# Fitting an antibody Fv to a dinitrogenase cofactor biosynthesis protein

The target, a dinitrogenase iron-molybdenum cofactor biosynthesis protein from Bacillota: MKIAVNYDNGNIFQHFGSTKQFKLYEVENQKVVSTRLLDANPQGHATLAVQLIDEKVNVVICGTLGMRMLNLLEEGGIEVCGNVEGSCDQAVEAYLEGNLQYSKEAHACSCSH

The starting antibody Fv: VH: EVQLVESGGGLVQPDGSLRLSCAVSGYTLDGDDQFNWIRQTPGKGLEWVASVFGEVVKFYNPSVKGRITISRDGSKNTFYLQMNSLRAEDTAVYYCAKAEIYDYVDVADVWGQGTLVTVSS VL: DIQLTQSPSSLSASVGDRVTITCRASKSLIINGKNYLNWYQQKPGRAPKLLIYAASSLQSGVPSRFSGSGSGTHFTLTISSLQPEDFATYYCQQEQVTSTTFGQGTKVEIK

Backbone model:
């Protein structure tokens, strides 16, 4: 299982479409077995969802995201754990324990940013 | 308000090429927009052809893969559909449409009036 | 590839009649609890007009006599009291960001 987190110096980067890096976690038997940083496509926006789909990501843990980003990720088969703040590593551990608090609420208008 | 105007349709021979344009007014193109080409024939109804998000993320109906390319010219606020190796089955009215987001779904809600492409010998 | 089949292909009805059109999908249209199905009205020589999105949500400016229902693979468009201006062809559409499919259409004729 592969989990991606929008990454900013150990913490979850909040604006999905402007993400500069992802931290990828390989998970086996409910345990993280390796991690790596992935540079986000500099074009951002919809290219980021395509990038995660191509990386065969199963779950993304993220902050705020637009409706189009949410739809593209979900249509690509990625489970979205949105509106999460704090440490990337702690969020992944909470997810694996079934204790992560998240929502799929997305802002309605991507035209605002 | 956003308006879309298609142009570039006409009569073309089989195996020919044609470039359709969709001029956008009342809105400035950006990297988050989704635009679509949808065509309609009297016998087959509405058929999705292609979509583009911003400039580079593109999806195509398998039926047109390899013959049709969607693109954008941001300096002219215009989308294009380049059609090559045209066949009789490509005869249709071609619409461009902009998606809007309602209740977490993308929906083609703003449509142009269409441009007719006729492929005949 | 998702196929949508509408029923009936055409119908004739009188003003004031209740009209029901069905749309069946070859697989479930539910993604994360939402039905990705829309309904469009198209009059001759005009572009399609959005009526219903997400199976049951009425688009702004559409008369309340139009309603949508159903989930998964079975969906219905209902016109509760048919008006003369409602003669048109109606299409269901599965609209996902990566692919889109339309039903074959249902022509509604007014007697």
């Amino acid at each position: 299982m592969k989990i991606a987190v929008n990454y900013d110096n150990g913490n979850i980067f909040q604006h999905f479409g402007s993400t500069k890096q992802f931290k990828l976690y390989e998970v086996e038997n409910q345990k993280v077995v390796s991690t790596r940083l992935l540079d986000a496509n500099p074009q951002g926006h919809a290219t980021l969802a395509v990038q995660l789909i191509d990386e065969k990501v199963n779950v993304v843990i993220c902050g705020t995201l637009g409706m189009r980003m949410l739809n593209l990720l979900e249509e690509g088969g990625i489970e979205v754990c949105g509106n999460v703040e704090g440490s990337c590593d702690q969020a992944v551990e909470a997810y694996l324990e079934g204790n992560l608090q998240y929502s799929k609420e997305a802002h309605a208008c991507s035209c605002s940013h | 308000e956003v308006q879309l105007v298609e142009s570039g349709g006409g009569l073309v021979q089989p195996d020919g090429s044609l470039r359709l344009s969709c001029a956008v007014s009342g809105y400035t193109l950006d990297g988050d927009d989704q635009f679509n080409w949808i065509r309609q024939t009297p016998g087959k109804g509405l058929e999705w052809v292609a979509s583009v998000f911003g400039e580079v993320v593109k999806f195509y109906n398998p039926s047109v893969k390899g013959r049709i390319t969607i693109s954008r010219d941001g300096s002219k606020n215009t989308f294009y559909l380049q059609m090559n190796s045209l066949r009789a089955e490509d005869t249709a009215v071609y619409y461009c449409a902009k998606a809007e987001i309602y209740d977490y779904v993308d929906v083609a809600d703003v449509w142009g009036q269409g441009t007719l492409v006729t492929v005949s010998s | 590839d998702i196929q949508l089949t509408q029923s009936p292909s055409s119908l004739s009805a009188s003003v004031g009649d209740r009209v029901t059109i069905t749309c069946r999908a070859s697989k479930s249209l539910i993604i994360n609890g939402k039905n990705y199905l829309n309904w469009y009205q198209q009059k001759p020589g005009r572009a399609p007009k959005l009526l219903i999105y997400a199976a049951s949500s009425l688009q702004s400016g559409v008369p309340s006599r139009f309603s949508g229902s159903g989930s998964g693979t079975h969906f219905t468009l209902t016109i509760s009291s048919l008006q003369p201006e409602d003669f048109a062809t109606y299409y269901c559409q599965q609209e996902q960001v990566t692919s889109t499919t339309f039903g074959q259409g249902t022509k509604v004729e007014i007697k």

Every structure and outcome here is a prediction, with no binding measurement behind it. Residues are numbered sequentially along each chain, not by an antibody scheme.

The site covers two helical stretches of the target and a neighbouring loop. In the first stretch, Ala46, Thr47 and Val50 meet heavy-chain Val57, while loop residues Gln43 and His45 meet heavy-chain Val56 and Asp32. In the second, Met67, Arg68 and Asn71 face the third heavy-chain binding loop, CDR-H3, and Leu72, Glu74 and Glu75 face the light chain.

Each mutant is built from and compared with the reference, the best design so far.

## 1. Light-chain Val97Thr

Problem: What happens when light-chain Val97, in CDR-L3, becomes threonine?

Solution: The mutant comes out behind in the prediction. Val97 rests against target Leu72 and Glu75, and its backbone hydrogen-bonds to Glu75. Threonine keeps the shape but trades a methyl for a hydroxyl, probably a poor partner for leucine. The mutant cannot be docked reliably, so its contacts are unknown.

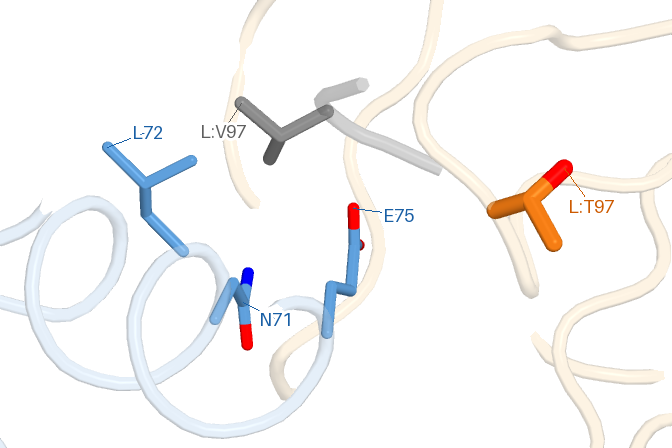
Light-chain Val97Thr laid onto the reference pose near target Asn71, Leu72 and Glu75, with the old side chain gray, the new one orange and target residues blue. In every panel, a dashed line is a polar contact in that particular model; the text follows the consensus of the predictions, so the two can differ.

## 2. Heavy-chain Tyr104Trp with light-chain Val97Thr

Problem: How does light-chain Val97Thr fare alongside heavy-chain Tyr104Trp, in CDR-H3?

Solution: The pair falls behind in the prediction. Tyr104 lies against target Met67, but the mutant's placement is too uncertain to show what the larger ring does. Since Val97Thr already trails alone, we learn only that tryptophan does not rescue it.

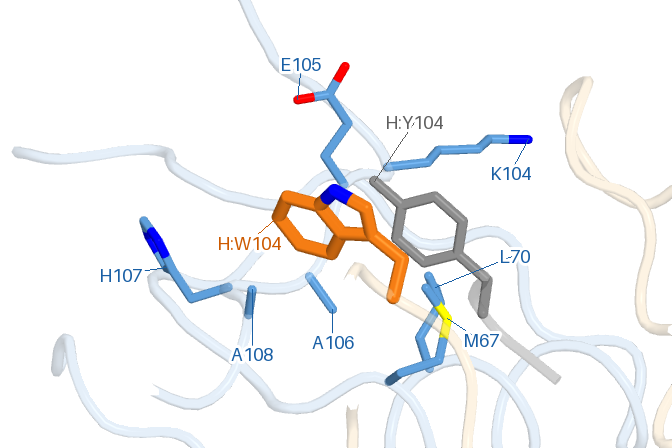
Heavy-chain Tyr104Trp with target Met67, Leu70 and Lys104 through Ala108.

## 3. Heavy-chain Phe59Leu and Asp106Thr

Problem: What follows from combining Phe59Leu in CDR-H2 with Asp106Thr in CDR-H3?

Solution: The prediction puts this mutant behind. Heavy-chain Asp106 forms a salt bridge with target Arg68 and a hydrogen bond with Asn71, whereas Phe59 has no consistent contact. Losing the charge is a plausible cost, but no dependable pose emerges and neither substitution is tested alone.

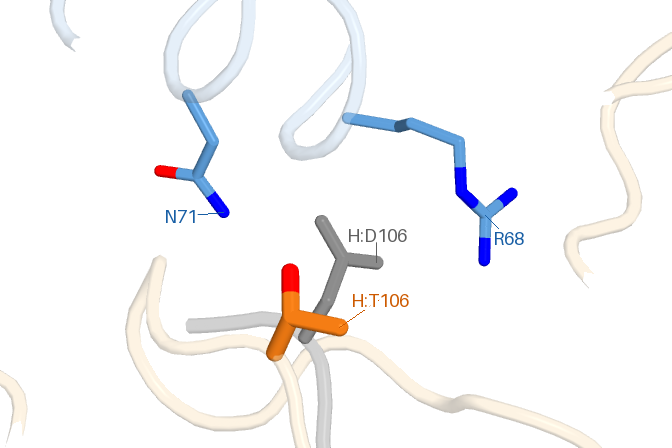
Heavy-chain Asp106Thr laid onto the reference pose beside target Arg68 and Asn71.

## 4. Heavy-chain Tyr104Val

Problem: What is the effect of valine in place of heavy-chain Tyr104?

Solution: It probably comes out behind in the prediction. Valine may be too short to cover target Met67 as the aromatic ring does, though the binder's position is too uncertain to confirm this.

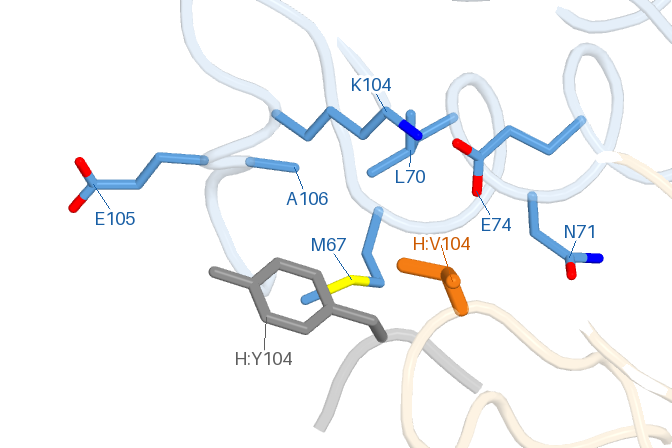
Heavy-chain Tyr104Val with target Met67, Leu70, Asn71 and Ala106.

## 5. Heavy-chain Phe35Leu with light-chain Asn32His

Problem: How does the design respond to Phe35Leu in CDR-H1 together with Asn32His in CDR-L1?

Solution: It comes out ahead in the prediction, and both substitutions enter the reference. Light-chain Asn32 only leans on target Glu74. Histidine hydrogen-bonds to that carboxylate and also reaches Leu70 and Lys104, as suits a ring offering both a donor and a flat surface. Heavy-chain residue 35 has no regular target contact in either form.

The pose also shifts. In the heavy chain, Asp32 gains a salt bridge to target Arg68, Phe59 meets Leu72 and Tyr104 meets target Ala108, while Ile101 leaves Met67 and Arg68. Histidine offers the more visible explanation, but the credit belongs to the pair.

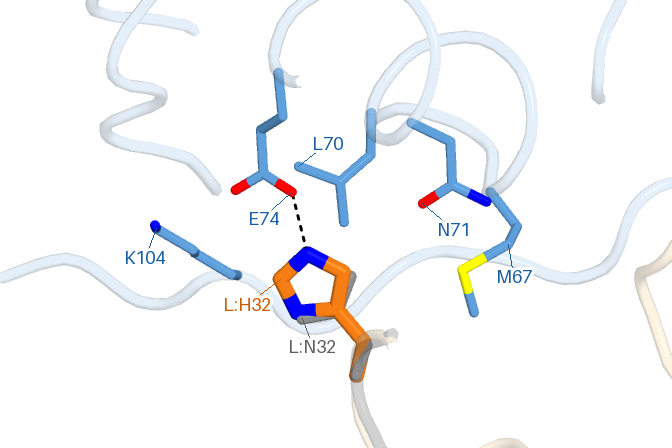
Light-chain Asn32His near target Leu70, Glu74 and Lys104, with the earlier binder laid onto the new pose.

## 6. Heavy-chain Phe53Gly

Problem: Where does Phe53Gly, in CDR-H2, leave the design?

Solution: Far behind in the prediction. Heavy-chain Phe53 presses against target Arg68, whose long side chain offers surface for packing as well as charge. Glycine removes the ring and may loosen the loop, which could explain why no convincing pose remains.

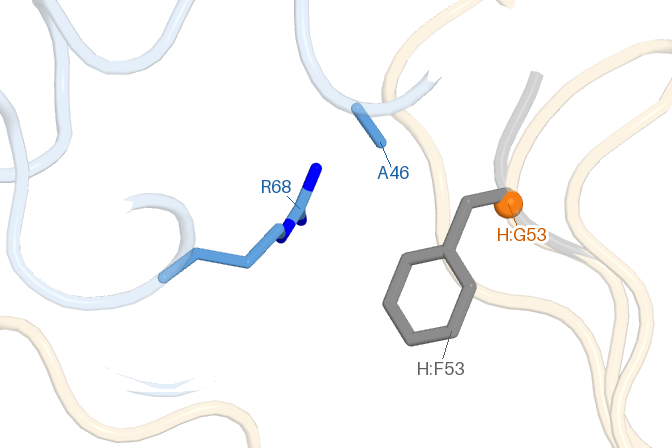
Heavy-chain Phe53Gly laid onto the reference pose beside target Ala46 and Arg68.

## 7. Heavy-chain Phe53Val with light-chain Ile31Tyr

Problem: What about valine at heavy-chain 53, paired with Ile31Tyr in CDR-L1?

Solution: This mutant also lands far behind in the prediction. Valine may be too small to replace the ring against target Arg68, or tyrosine may crowd a spot where light-chain Ile31 only grazes Asn71. With both changed and no reliable pose, we cannot tell which matters.

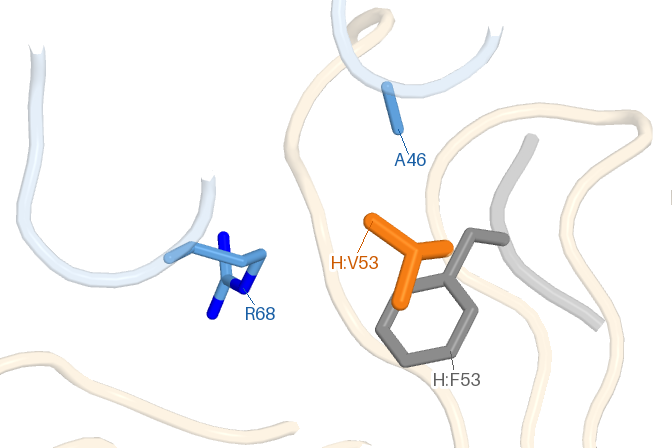
Heavy-chain Phe53Val with target Ala46 and Arg68.

## 8. Light-chain Glu95Gly

Problem: What does Glu95Gly, in CDR-L3, do?

Solution: It moves ahead in the prediction and is carried forward. Neither residue holds a target contact, so the effect is presumably indirect. Glycine may let the loop settle differently, or it may help by removing negative charge from a loop facing target Glu75.

Heavy-chain Gln34 now touches and hydrogen-bonds to target Arg68, and heavy-chain Phe53 reaches Leu72. In exchange, heavy-chain Asp32 loses its salt bridge, heavy-chain Tyr104 leaves target Ala108, and light-chain Lys34 leaves Met67.

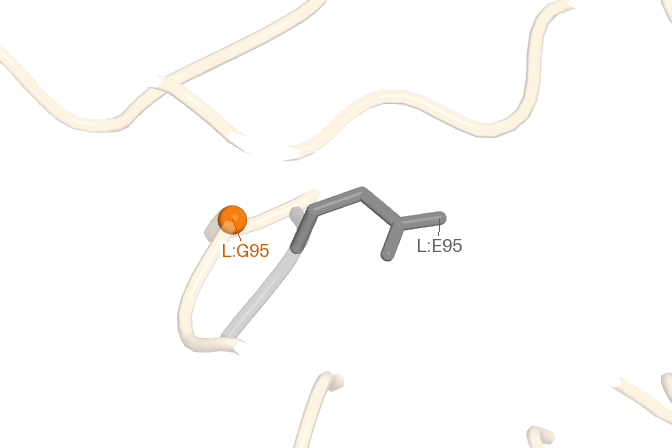
Light-chain Glu95Gly, with no target residue close enough to draw.

## 9. Heavy-chain Ala108Pro

Problem: How does CDR-H3 respond to Ala108Pro?

Solution: The mutant slips behind in the prediction. Neither side chain engages the target, yet heavy-chain Gln34 loses its hold on target Arg68, and heavy-chain Tyr104 leaves Leu70. Proline restricts the backbone and removes its amide hydrogen, so it may disturb the loop and its neighbours.

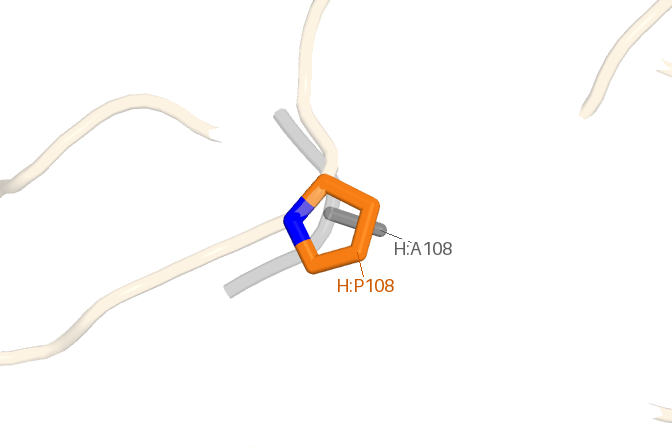
Heavy-chain Ala108Pro, with no target residue within drawing range.

## 10. Light-chain Tyr36Arg

Problem: What changes with Tyr36Arg in CDR-L1?

Solution: The mutant is about level in the prediction, so the reference stands. Tyrosine lies against target Asn71 and hydrogen-bonds to it, while arginine instead forms a salt bridge with Glu75. The new attraction seems only to repay what is given up.

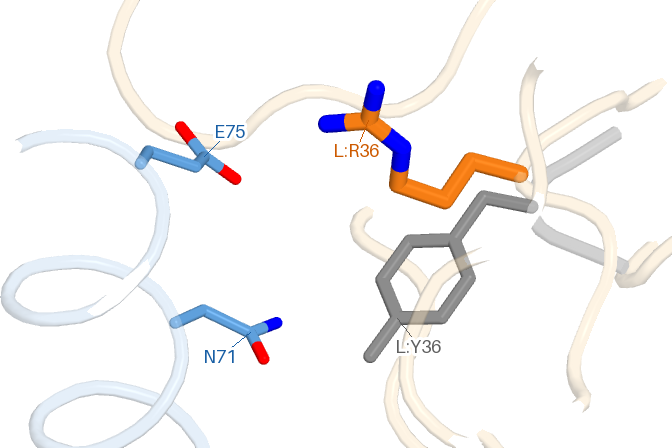
Light-chain Tyr36Arg with target Asn71 and Glu75.

## 11. Light-chain Lys34Arg

Problem: How does arginine compare with lysine at light-chain 34, also in CDR-L1?

Solution: The prediction is essentially a tie, and lysine stays. Both are positively charged and neither keeps a target contact, so there is little to distinguish them.

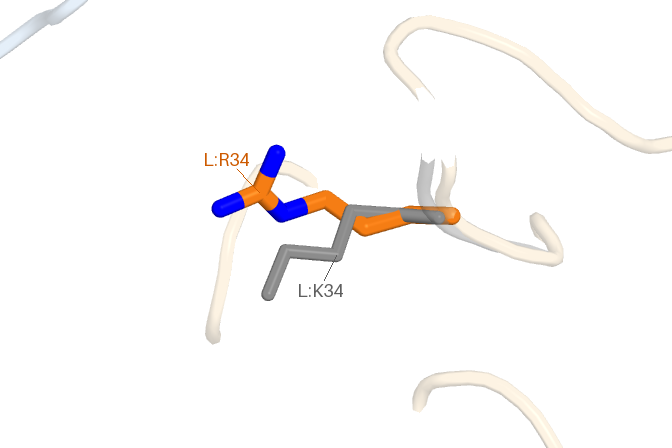
Light-chain Lys34Arg, with no target residue near enough to show.

## 12. Light-chain Gln96Phe and Thr98Ser

Problem: What comes of making Gln96Phe and Thr98Ser together in CDR-L3?

Solution: The pair finishes roughly even in the prediction and is not kept. Phenylalanine rests on target Glu75 as glutamine does. Serine preserves threonine's backbone and side-chain hydrogen bonds to Glu75, though not its packing, which suggests the hydroxyl matters more than the methyl. Light-chain Val97 gains contact with target Arg68, while heavy-chain Asp32 leaves His45 and heavy-chain Gln34 loses its hydrogen bond to Arg68.

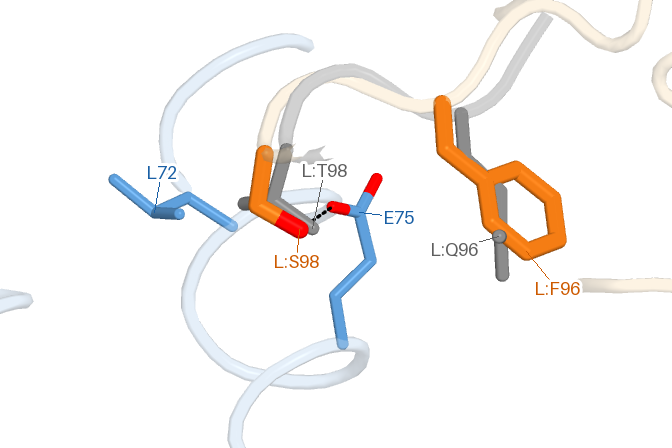
Light-chain Gln96Phe and Thr98Ser with target Leu72 and Glu75.

## 13. Heavy-chain Phe53Ile

Problem: How does isoleucine fare in place of heavy-chain Phe53?

Solution: Isoleucine comes out ahead in the prediction and joins the reference. It touches the same target residues as phenylalanine: Ala46, Arg68 and Leu72. Light-chain Val97 gains contact with Arg68, and heavy-chain Gln34 stops packing there but keeps its hydrogen bond.

Recall that glycine trails badly here, as does valine in a double mutant. The position seems to need hydrophobic bulk without needing a ring, and isoleucine may simply fit more snugly.

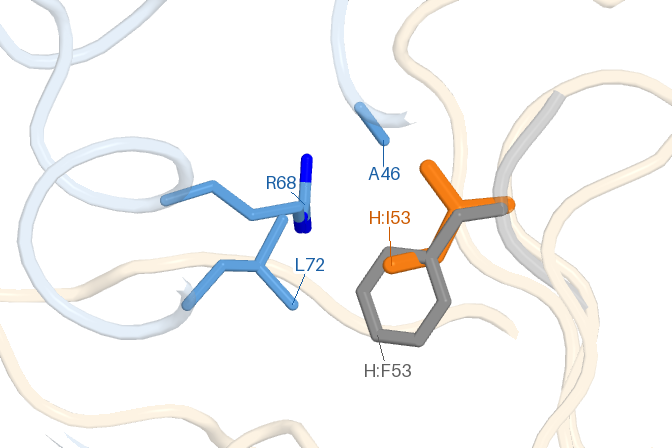
Heavy-chain Phe53Ile with target Ala46, Arg68 and Leu72.

## 14. Heavy-chain Ala108Pro

Problem: With heavy-chain Ile53 in place, what does Ala108Pro do?

Solution: This time the prediction leaves it far behind. Proline again has no target contact of its own. Heavy-chain Asp32 loses target His45, and heavy-chain Gln34 loses its hydrogen bond to Arg68. Gains elsewhere do not compensate: heavy-chain Asp106 forms a salt bridge with Arg68, heavy-chain Tyr104 meets target Ala108, and light-chain His32 meets target Lys104. An altered CDR-H3 backbone remains the likely cause.

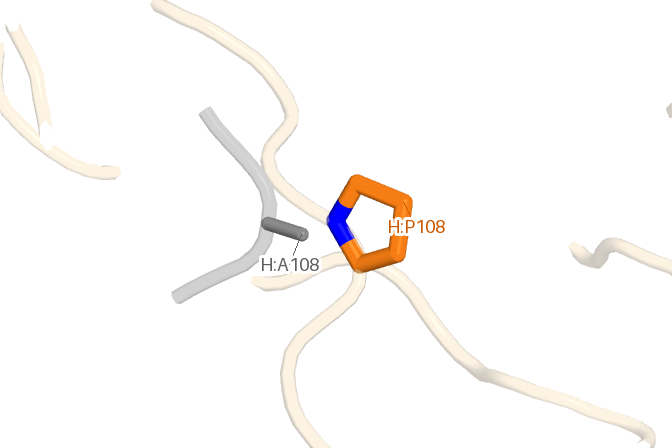
Heavy-chain Ala108Pro, with no target residue close enough to appear.

## 15. Light-chain Tyr36Arg

Problem: How does Tyr36Arg fare in the current reference?

Solution: It again draws about level in the prediction, and tyrosine stays. The same trade recurs, with packing and hydrogen bonding at target Asn71 exchanged for a salt bridge to Glu75. Light-chain His32 also picks up target Lys104, to no evident benefit.

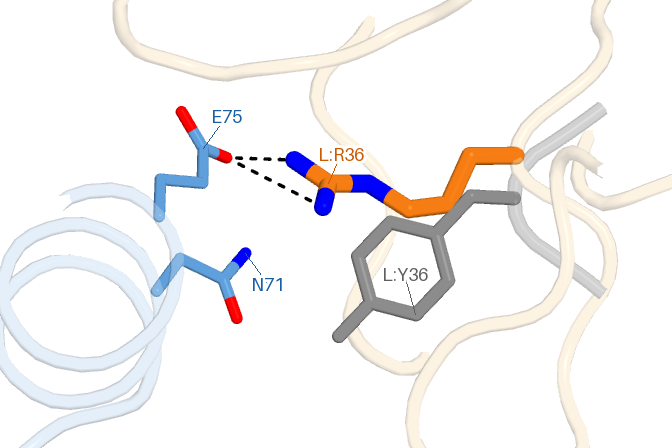
Light-chain Tyr36Arg beside target Asn71 and Glu75.

## 16. Heavy-chain Val56Thr

Problem: What happens when heavy-chain Val56, in CDR-H2, becomes threonine?

Solution: The prediction hardly changes, so the reference holds. Valine sits against target Gln43, and threonine hydrogen-bonds to it instead. Compare light-chain 97, where the same substitution falls behind next to a leucine. Here a polar amide can accept the hydroxyl, which probably makes the exchange even.

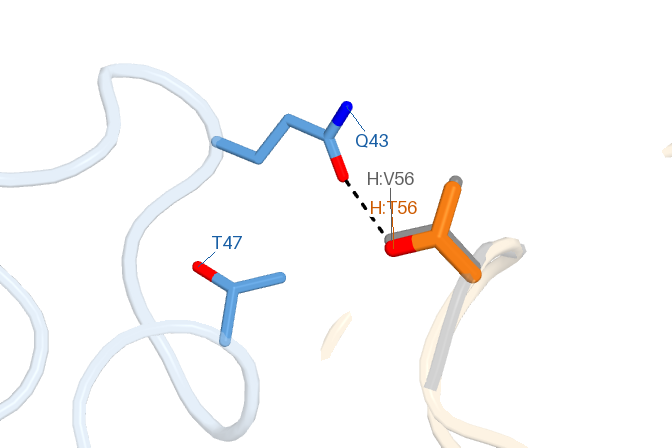
Heavy-chain Val56Thr with target Gln43 and Thr47.

## 17. Heavy-chain Gln34Lys and Phe59Leu

Problem: What results from Gln34Lys in CDR-H1 together with Phe59Leu in CDR-H2?

Solution: The mutant drops far behind in the prediction. Glutamine hydrogen-bonds to target Arg68, whereas lysine only brushes it and brings a like charge. Leucine, meanwhile, loses phenylalanine's contact with target Leu72. Heavy-chain Asp106 gains a salt bridge to Arg68 without rescuing the design. Either substitution, or both, could be responsible.

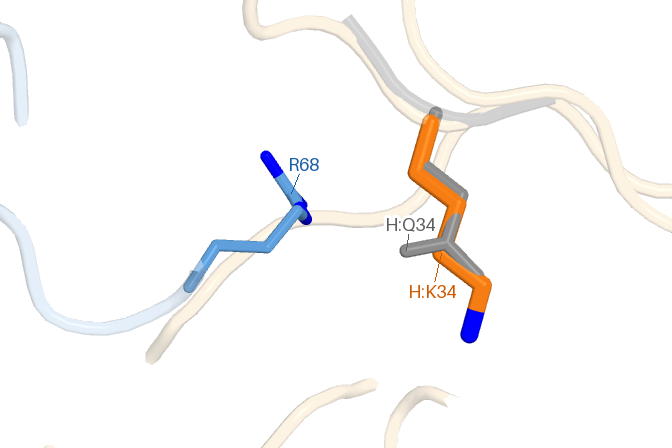
Heavy-chain Gln34Lys with target Arg68.

## The resulting design

The best design is mutant 13, which carries heavy-chain Phe35Leu and Phe53Ile with light-chain Asn32His and Glu95Gly. It comes out far ahead of the starting Fv in the prediction, and its interface is modelled with confidence.

Its sequence: VH: EVQLVESGGGLVQPDGSLRLSCAVSGYTLDGDDQLNWIRQTPGKGLEWVASVIGEVVKFYNPSVKGRITISRDGSKNTFYLQMNSLRAEDTAVYYCAKAEIYDYVDVADVWGQGTLVTVSS VL: DIQLTQSPSSLSASVGDRVTITCRASKSLIIHGKNYLNWYQQKPGRAPKLLIYAASSLQSGVPSRFSGSGSGTHFTLTISSLQPEDFATYYCQQGQVTSTTFGQGTKVEIK

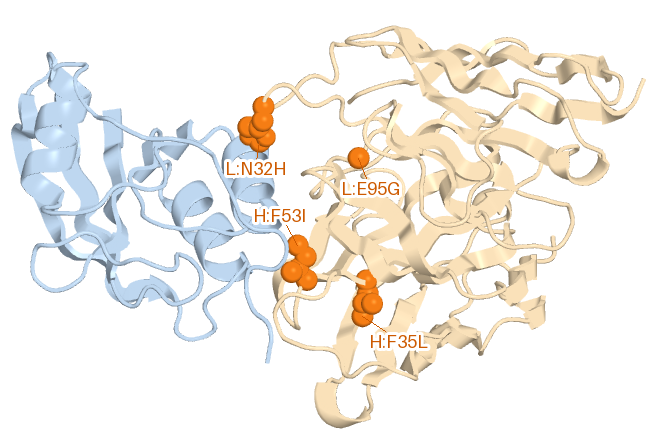
The final complex, with the target pale blue, the binder pale orange and side chains that differ from the start as orange spheres.

## What this target wants from a binder

The predictions favor hydrophobic cover around target Arg68 and Leu72. Heavy-chain Ile53 and light-chain Val97 touch both, while heavy-chain Phe59 adds to Leu72 and heavy-chain Ile101 to Met67 and Arg68. Nearby, heavy-chain Val57 covers Ala46, Thr47 and Val50. Heavy-chain 104 appears to suit tyrosine, which spans target Met67, Leu70 and Ala106 and hydrogen-bonds to Asn71 and the Ala106 backbone.

Around this core, the favored design supplies hydrogen-bond partners. Heavy-chain Gln34 serves target Arg68, and heavy-chain Asp32 serves His45. Light-chain His32 meets Glu74, light-chain Tyr36 meets Asn71, and the CDR-L3 backbone and light-chain Thr98 hydroxyl hold Glu75. Glycine is preferred to glutamate at light-chain 95, while light-chain 34 and 36 tolerate arginine and heavy-chain 56 tolerates threonine.

The predictions argue against glycine at heavy-chain 53, threonine at light-chain 97 and proline at heavy-chain 108. Less firmly, they discourage shrinking heavy-chain Tyr104 or Phe59, or placing lysine beside target Arg68. An added salt bridge is not enough to put a design ahead when it comes at the cost of packing and hydrogen bonds.